Mutating a nanobody against the DhaL domain of dihydroxyacetone kinase

The target is the DhaL domain of Citrobacter freundii dihydroxyacetone kinase: ALVAGIVELVTATLSDLETHLNALDAKVGDGDTGSTFAAAAREIASLLHRQQLPLNNLATLFALIGERLTVVMGGSSGVLMSIFFTAAGQKLEQGANVVEALNTGLAQMKFYGGADEGDRTMIDALQPALTSLLAQPKNLQAAFDAAQAGAERTCLSSKANAGRASYLSSESLLGNMDPGAQRLAMVFKALAE

The starting nanobody, numbered sequentially like the target and not by an antibody scheme, is: EVQLVESGGGVVQPGGSLRLSCAASGSIDNFIMMYWYRQAAGIERELIATIIGADITYYVDSVKGRFTISRDNSENTMYLQMNSLRAEDTGLYYCAAIEINGSDNPFYWGQGTLVTVSS

A model of the two together, with the target as the first chain:
Amino acid sequence: ALVAGIVELVTATLSDLETHLNALDAKVGDGDTGSTFAAAAREIASLLHRQQLPLNNLATLFALIGERLTVVMGGSSGVLMSIFFTAAGQKLEQGANVVEALNTGLAQMKFYGGADEGDRTMIDALQPALTSLLAQPKNLQAAFDAAQAGAERTCLSSKANAGRASYLSSESLLGNMDPGAQRLAMVFKALAE
Amino acid sequence: EVQLVESGGGVVQPGGSLRLSCAASGSIDNFIMMYWYRQAAGIERELIATIIGADITYYVDSVKGRFTISRDNSENTMYLQMNSLRAEDTGLYYCAAIEINGSDNPFYWGQGTLVTVSS
Repeated sequence: ALVAGIVELVTATLSDLETHLNALDAKVGDGDTGSTFAAAAREIASLLHRQQLPLNNLATLFALIGERLTVVMGGSSGVLMSIFFTAAGQKLEQGANVVEALNTGLAQMKFYGGADEGDRTMIDALQPALTSLLAQPKNLQAAFDAAQAGAERTCLSSKANAGRASYLSSESLLGNMDPGAQRLAMVFKALAE
Repeated sequence: EVQLVESGGGVVQPGGSLRLSCAASGSIDNFIMMYWYRQAAGIERELIATIIGADITYYVDSVKGRFTISRDNSENTMYLQMNSLRAEDTGLYYCAAIEINGSDNPFYWGQGTLVTVSS
């Protein structure tokens, strides 16, 4: 019941944002990131609704998610998320707890993807959120706050920005935020509420 | 352009073993994720194993414990060791890979090698 509720919430959040964040993709990137997450969300929600997800074993669930992301997603974000879930699932199979597994998945995603914080990707939100969860595993509000701050940092031009983040309007931040980072932040917002 | 060629398929009795190879025409260092798929008659192609880097692996439940994916970058080759083969393992086996450092991350496919498990 809990795992199914979390899967439903995350997939619904990503699906509901599809049109809004596709417009954002067109402003700042190649327009691909939103479609990839929506495809993943639809696939996973479909499996949930057909009762084909292994909800009683989190290691098996993550491995299946990784497999399905490999099959249904394209683009760099899809490959990175597939690495994330496949590695996290393997770590869960080895007996790690969820926060340890997610951080292992992130580490492998960064290693094989060649990306880190500051590169204007979903990692800019995910890394701060998971770092927060390592410190405070039950504090989803802190994880969301960290994810949101990370996503907002993707708006900033690096050289001219001493002090400038404080005067950017909410609309300017949303319009310039990396779409993958924004999606991850909104997922954590949903989880914290 | 890198080409992938599978080999090692054949006819084997139930309970037997085969080792499939997926040889690349060039370096596989940039193929971060590599895969084996299988396609039985009348069924869509299904992913059965994934390897990321050297040691991050996934297997579908029907092959877990019986099949082992591995890779040897010095030989530019990925392998699938198939043990305790069953009739339902019969099918055409494809290797595939994604090259991450390409701008479009192209997905490469082999042409397939046939495995027949028959009594």

All structures and binding outcomes here are computational predictions, and none has been measured.

The first step, p.Tyr58Asn in CDR2, brings no predicted gain and no loss. Asparagine rests against target Ala63 as tyrosine does, which suggests that this helix contact does not require a ring. The starting design stays.

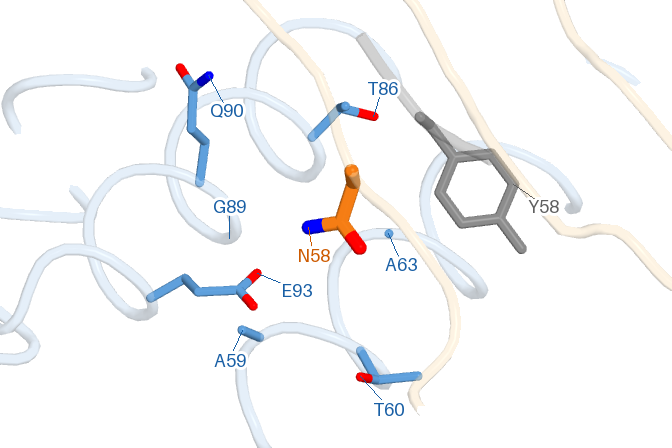
The p.Tyr58Asn site with target Thr60, Ala63 and Gln90, showing the old side chain in gray, the new one in orange and target residues in blue. Each close-up shows one of several predicted models, with close polar atoms joined by dashes; the text goes by what most predictions agree on, which may be fewer bonds.

After p.Ile32Thr in CDR1 and p.Asp55Ser in CDR2, the binder is predicted to hold on about as tightly as the starting design. Its Thr32 still meets target Tyr112, and its Ser55 keeps the backbone hydrogen bond to target Gln90, a bond that need not depend on the side chain. Neither mutation is kept.

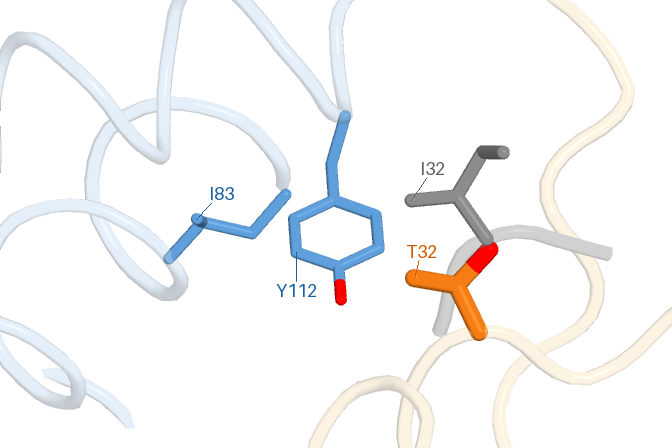
The p.Ile32Thr site with target Ile83 and Tyr112.

The CDR1 pair p.Ile32Val and p.Tyr35Thr behaves in the model as an equivalent binder. Valine touches target Ile83 as well as Tyr112, while threonine gives up the tyrosine's glancing contact with target Thr70. Binder Met33 shifts from target Ile83 to Thr70, so the packing seems merely redistributed, and the starting design remains.

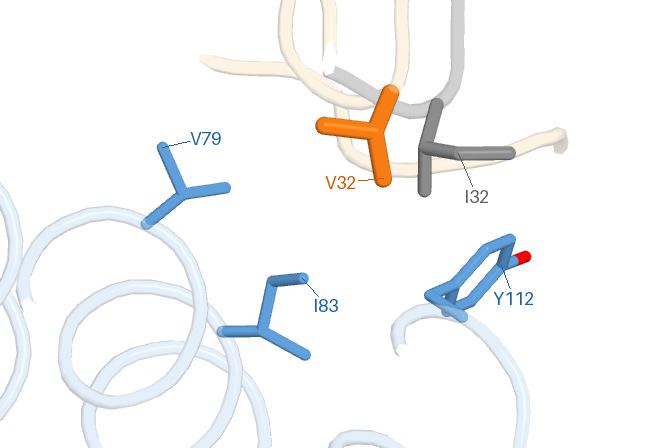
The p.Ile32Val site with target Val79, Ile83 and Tyr112.

For p.Ile52Thr in CDR2 with p.Asn105Ser in CDR3, the computed outcome is strongly negative. In the starting design, binder Ile52 lies against target Ile83, Thr86 and Tyr112, whereas binder Asn105 only grazes target Gly75 and Ser76. The variant cannot be placed reliably and is dropped. Lost hydrophobic packing at position 52 is the likelier cause, though the pair does not isolate it.

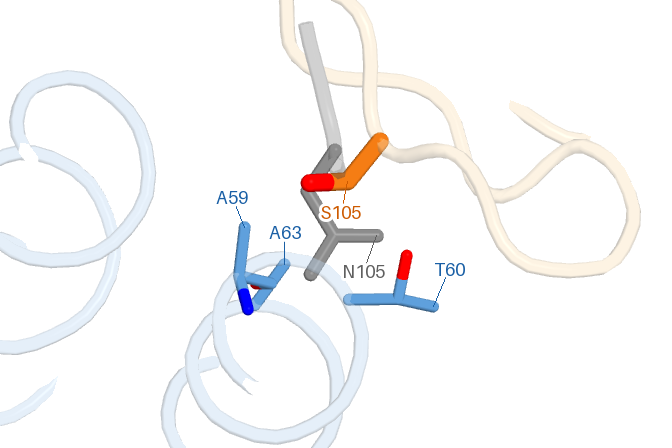
The p.Asn105Ser site with target Ala59, Thr60 and Ala63, the old binder superimposed on the new pose.

The variant with p.Met33Phe in CDR1 and p.Ile56Gln in CDR2 is one to drop, predicted to bind far worse. The original methionine covers target Val79, Ser82 and Ile83, and the isoleucine covers target Thr86, Ala87 and Gln108. No trustworthy pose remains. A rigid ring might crowd the first patch, or a polar amide might suit the second poorly.

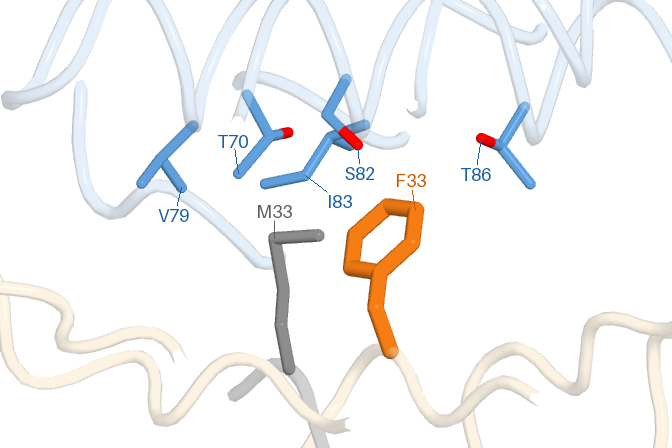
The p.Met33Phe site with target Val79, Ser82 and Ile83.

After p.Met33Glu and p.Tyr58Leu, the modelled grip is about as tight as that of the starting design. Glutamate trades the methionine's packing for a hydrogen bond to target Ser82. Leucine keeps target Ala63 and adds Ala59, Thr86 and Gly89. Both may be harmless, or one may offset the other, and neither is carried forward.

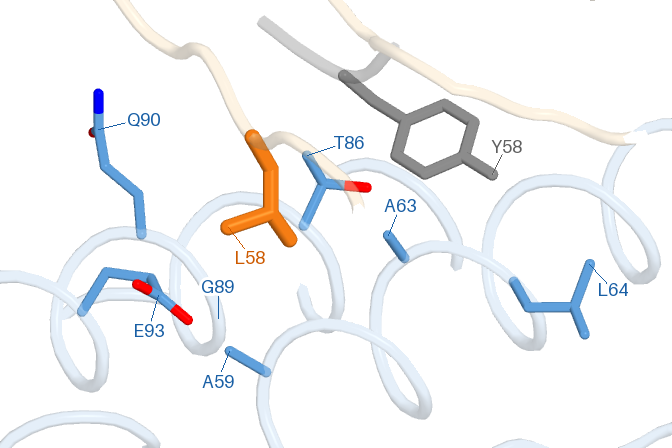
The p.Tyr58Leu site with target Ala59, Ala63, Thr86 and Gly89.

Combining p.Tyr58Phe with p.Ile98Val in CDR3 gives a predicted improvement. Without the hydroxyl, the ring at 58 lies against target Thr60 as well as Ala63. Binder Ile98 only brushes target Val79, whereas valine settles against target Thr70. A closer nonpolar fit at either site could explain the gain, and both mutations enter the best design so far.

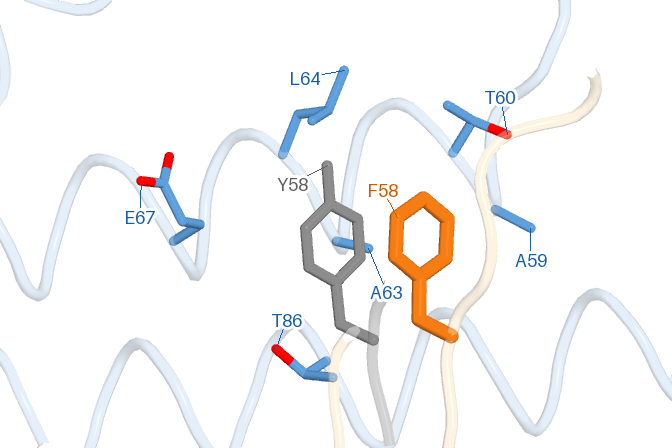
The p.Tyr58Phe site with target Thr60, Ala63 and Leu64.

Against this new baseline, p.Ile52Val with p.Gly53Phe in CDR2 computes as negative for binding. The shorter valine keeps target Thr86 but loses Ile83 and Tyr112. Phenylalanine leans on target Tyr112, which glycine hardly reaches, and binder Ile32 loses its own contact with that ring. The new packing seems to come at the expense of the old, and the pair is dropped.

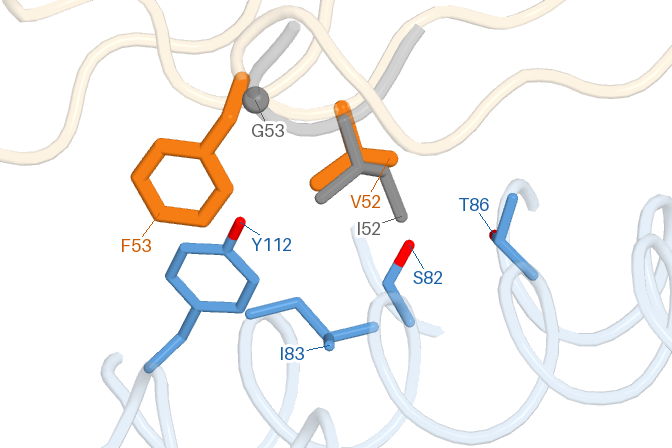
The p.Ile52Val and p.Gly53Phe sites with target Ile83, Thr86 and Tyr112.

The single mutation p.Gly53Leu is a discard, with weaker predicted binding. Leucine also meets target Tyr112, and again binder Ile32 loses that residue while binder Met33 loses target Ser82. Since binder Ile52 is unchanged, a side chain at 53 is enough to do harm, perhaps by crowding or by restricting the loop's backbone.

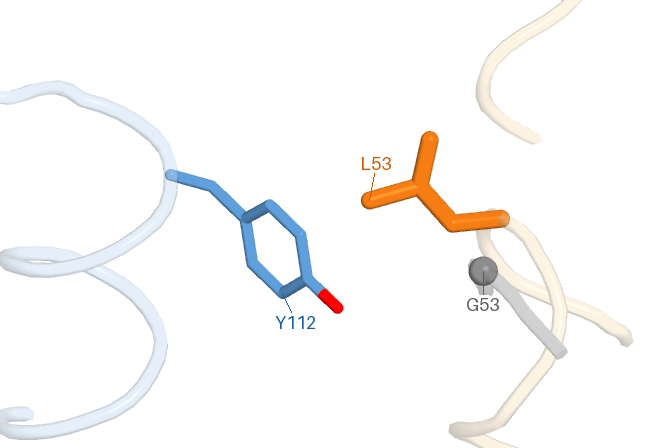
The p.Gly53Leu site with target Tyr112.

After p.Ile52Asn and the CDR3 mutation p.Phe107Met, the binder is expected to hold on far more loosely than the best design so far. Asparagine hydrogen bonds to target Gln108 and Tyr112 but leaves Ile83 and Thr86. Methionine keeps the phenylalanine's contact with target Thr70 and loses Val71. The polar bonds apparently cannot repay the lost packing, so neither mutation stays.

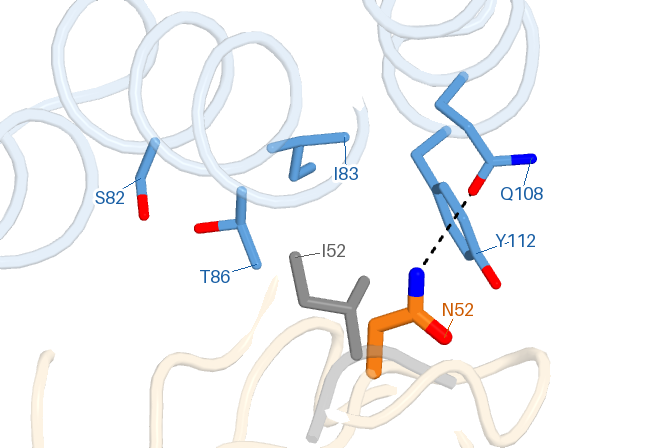
The p.Ile52Asn site with target Ile83, Thr86, Gln108 and Tyr112.

Variant p.Ile56Phe behaves as a compromised binder in the prediction. The ring keeps target Ala87 and Gln108 and adds Gln90 and Thr104, yet binder Met33 loses target Val79 and binder Ile52 loses target Ile83. Extra bulk here may lever its neighbours off the hydrophobic patch, and isoleucine is retained.

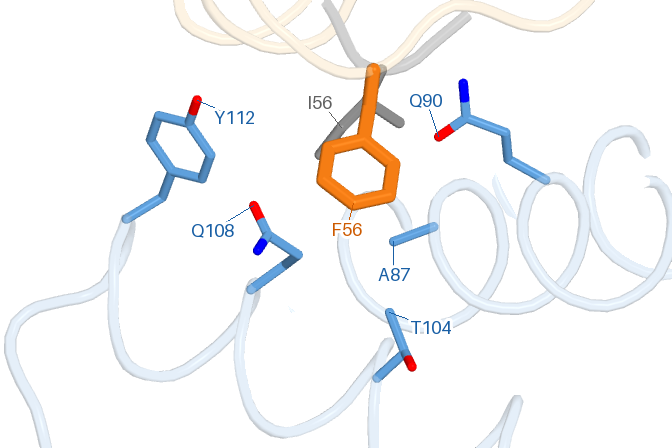
The p.Ile56Phe site with target Ala87, Gln90, Thr104 and Gln108.

For p.Ile32Leu with p.Ile56Leu, the computed outcome is flat. Binder Leu32 still touches target Tyr112, while binder Leu56 keeps target Ala87 and exchanges Gln108 for Gln90 and Tyr112. Both sites seem to accept a differently branched aliphatic chain of the same size. The best design so far is unchanged.

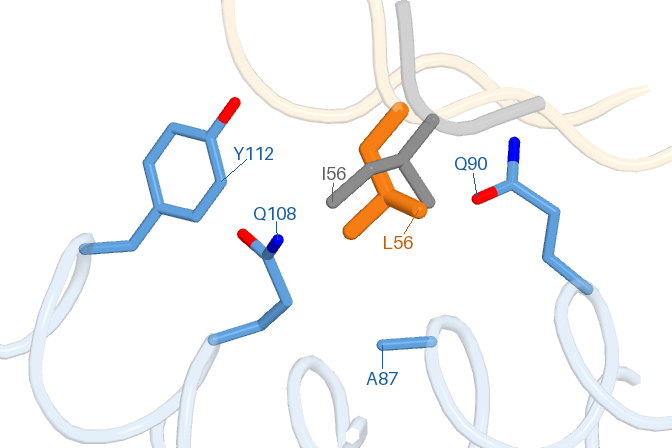
The p.Ile56Leu site with target Ala87, Gln90, Gln108 and Tyr112.

The p.Gly53Val and p.Ile56Asn variant is rejected, with far worse predicted binding. Valine presses on target Tyr112, and asparagine leaves target Ala87 and Gln108 for Gln90. Binder Met33 and Ile52 lose target Val79 and Ile83, respectively. Bulk at 53 and polarity at 56 may both contribute, though their shares cannot be separated.

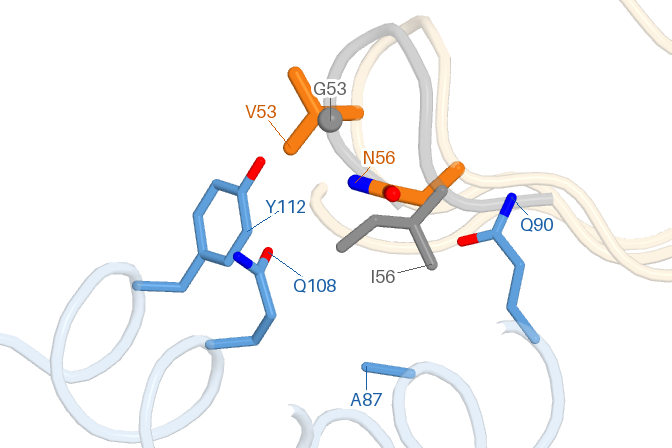
The p.Ile56Asn and p.Gly53Val sites with target Ala87, Gln90, Gln108 and Tyr112.

After p.Ile52Ser and p.Phe58Lys, the predicted hold is far looser than that of the best design so far. There is no dependable pose from which to read new contacts. Serine is probably too small and polar to replace isoleucine against target Ile83, Thr86 and Tyr112, and lysine puts a charge where the ring meets target Thr60 and Ala63. Both are dropped.

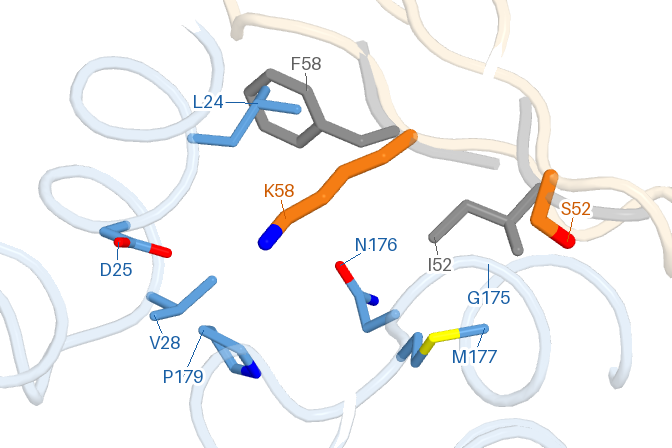
The p.Phe58Lys and p.Ile52Ser sites with target Leu24, Asp25, Val28 and Met177, the old binder superimposed on the new pose.

Variant p.Thr57Ile, in CDR2, is modelled as an improved binder and becomes the best design so far. Threonine only skims target Gln90, whereas isoleucine makes a backbone hydrogen bond to it. Binder Ala54, Asp55 and Ile56 all gain contact with target Tyr112, although binder Ile52 loses it. An isoleucine side chain cannot hydrogen bond, so it probably acts indirectly, by changing how the loop sits.

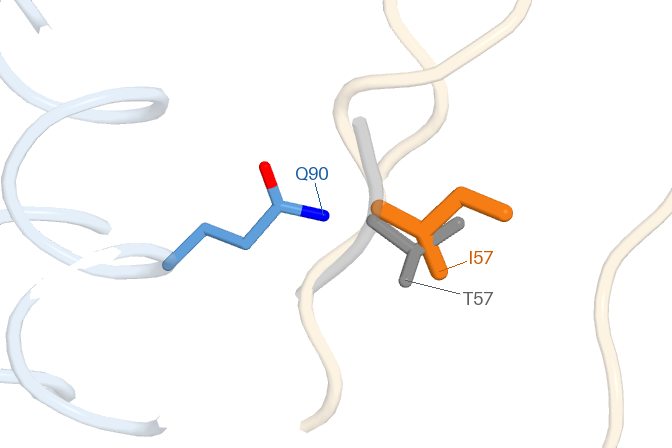
The p.Thr57Ile site with target Gln90.

Against the best design so far, p.Asn105Lys computes as flat for binding. Asparagine's hydrogen bond to the backbone of target Gly75 gives way to lysine bonds with the backbone of target Thr70 and Met73, plus packing against Thr70 and Val79. Meanwhile CDR2 loses hydrogen bonds to target Tyr112 and Gln90, which may cancel the benefit. The mutation is not adopted at this step.

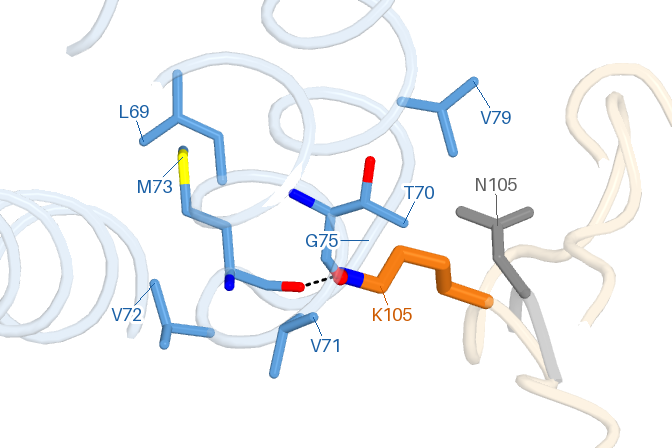
The p.Asn105Lys site with target Thr70, Met73, Gly75 and Val79.

The p.Met33Ile and p.Asn105Lys variant is a keeper, predicted to bind better. Isoleucine retains target Val79 and exchanges the polar Ser82 for Ile83, while binder Ile52 and Ile100 pick up target Tyr112. Lysine loses the asparagine's bond to target Gly75 and finds no stable partner. Since lysine alone is neutral, the gain probably comes from isoleucine fitting the nonpolar helix face, though the two could cooperate. Both are carried forward.

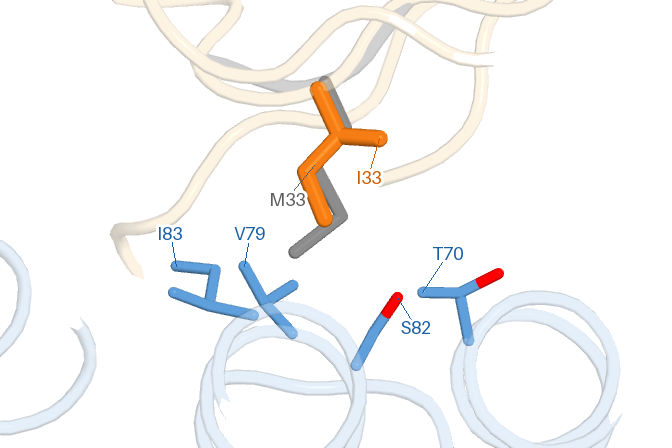
The p.Met33Ile site with target Val79, Ser82 and Ile83.

After p.Ile100Leu and p.Phe107Leu in CDR3, the binder is predicted to hold on about as tightly as the best design so far. Its Leu100 keeps target Val79 and Leu80 but loses Tyr112 and the backbone hydrogen bond to Ser76. Its Leu107 keeps target Val71 and loses Thr70. Binder Tyr35 and Val98 gain target Thr70 and Val79, respectively, perhaps compensating. Neither mutation is kept.

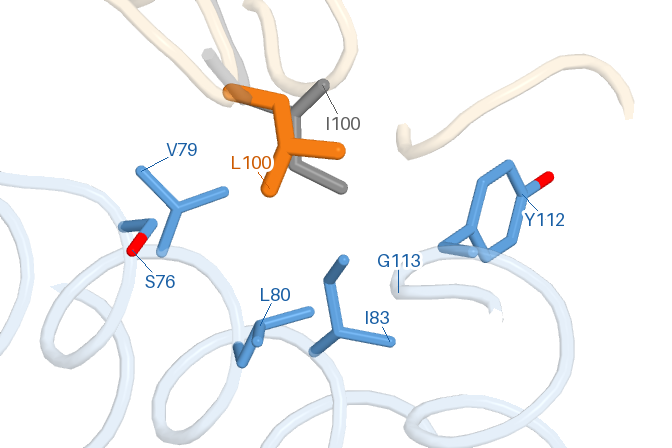
The p.Ile100Leu site with target Ser76, Val79, Leu80 and Tyr112.

Variant p.Ile100Phe behaves as an equivalent binder in the model. The ring keeps target Val79 and Leu80, replaces the hydrogen bond to Ser76 with packing, and touches Gly113 instead of Tyr112. There appears to be room for a larger hydrophobic group but no reward for it, so isoleucine stays.

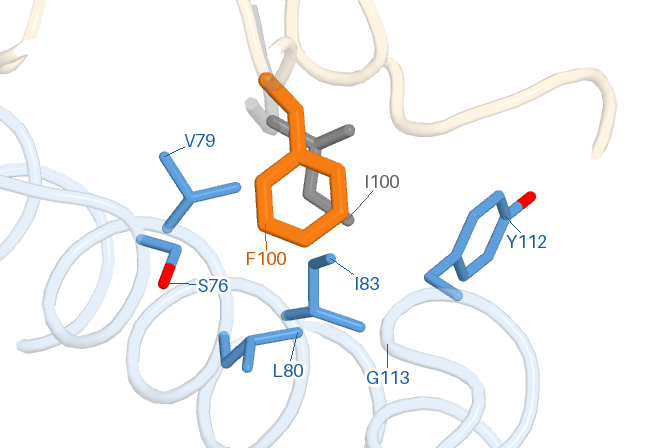
The p.Ile100Phe site with target Ser76, Val79, Leu80 and Gly113.

The best design overall carries p.Met33Ile, p.Thr57Ile, p.Tyr58Phe, p.Ile98Val and p.Asn105Lys. It is predicted to bind far better than the start, with a confidently modelled interface, and its sequence is: EVQLVESGGGVVQPGGSLRLSCAASGSIDNFIIMYWYRQAAGIERELIATIIGADIIFYVDSVKGRFTISRDNSENTMYLQMNSLRAEDTGLYYCAAVEINGSDKPFYWGQGTLVTVSS

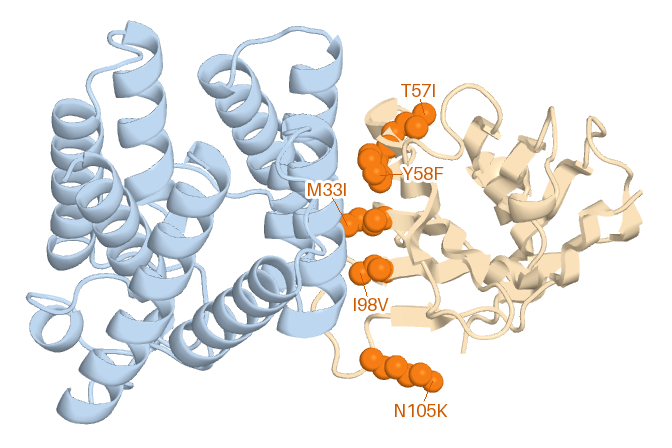
The whole final complex, with the target in pale blue, the binder in pale orange and the side chains that differ from the start as orange spheres.

On this target, the predictions favor medium-sized aliphatic side chains against the helical surface. Binder Ile33 covers target Val79 and Ile83, binder Ile52 covers target Ile83, Thr86 and Tyr112, and binder Ile56 covers target Thr86, Ala87 and Gln108. Around them, binder Phe58 lies on target Thr60, Ala63 and Leu64, binder Ile100 on target Val79, Leu80 and Tyr112, and binder Phe107 on target Thr70 and Val71. Polar contacts complete the interface: binder Tyr35, Tyr37 and Asp55 hydrogen bond to target Thr70, Glu67 and Gln90, respectively, and binder Lys64 forms a salt bridge with target Glu93.

Within the binder, the predictions also favor glycine at 53, isoleucine at 57, and phenylalanine at 58 together with valine at 98. They tolerate threonine, valine or leucine at 32 and other hydrophobic residues at 100. They argue against added bulk at 53 and phenylalanine at 56, even though both make new contacts. Smaller or polar residues at 52 and amides at 56 also look best avoided, although that evidence comes only from paired mutations.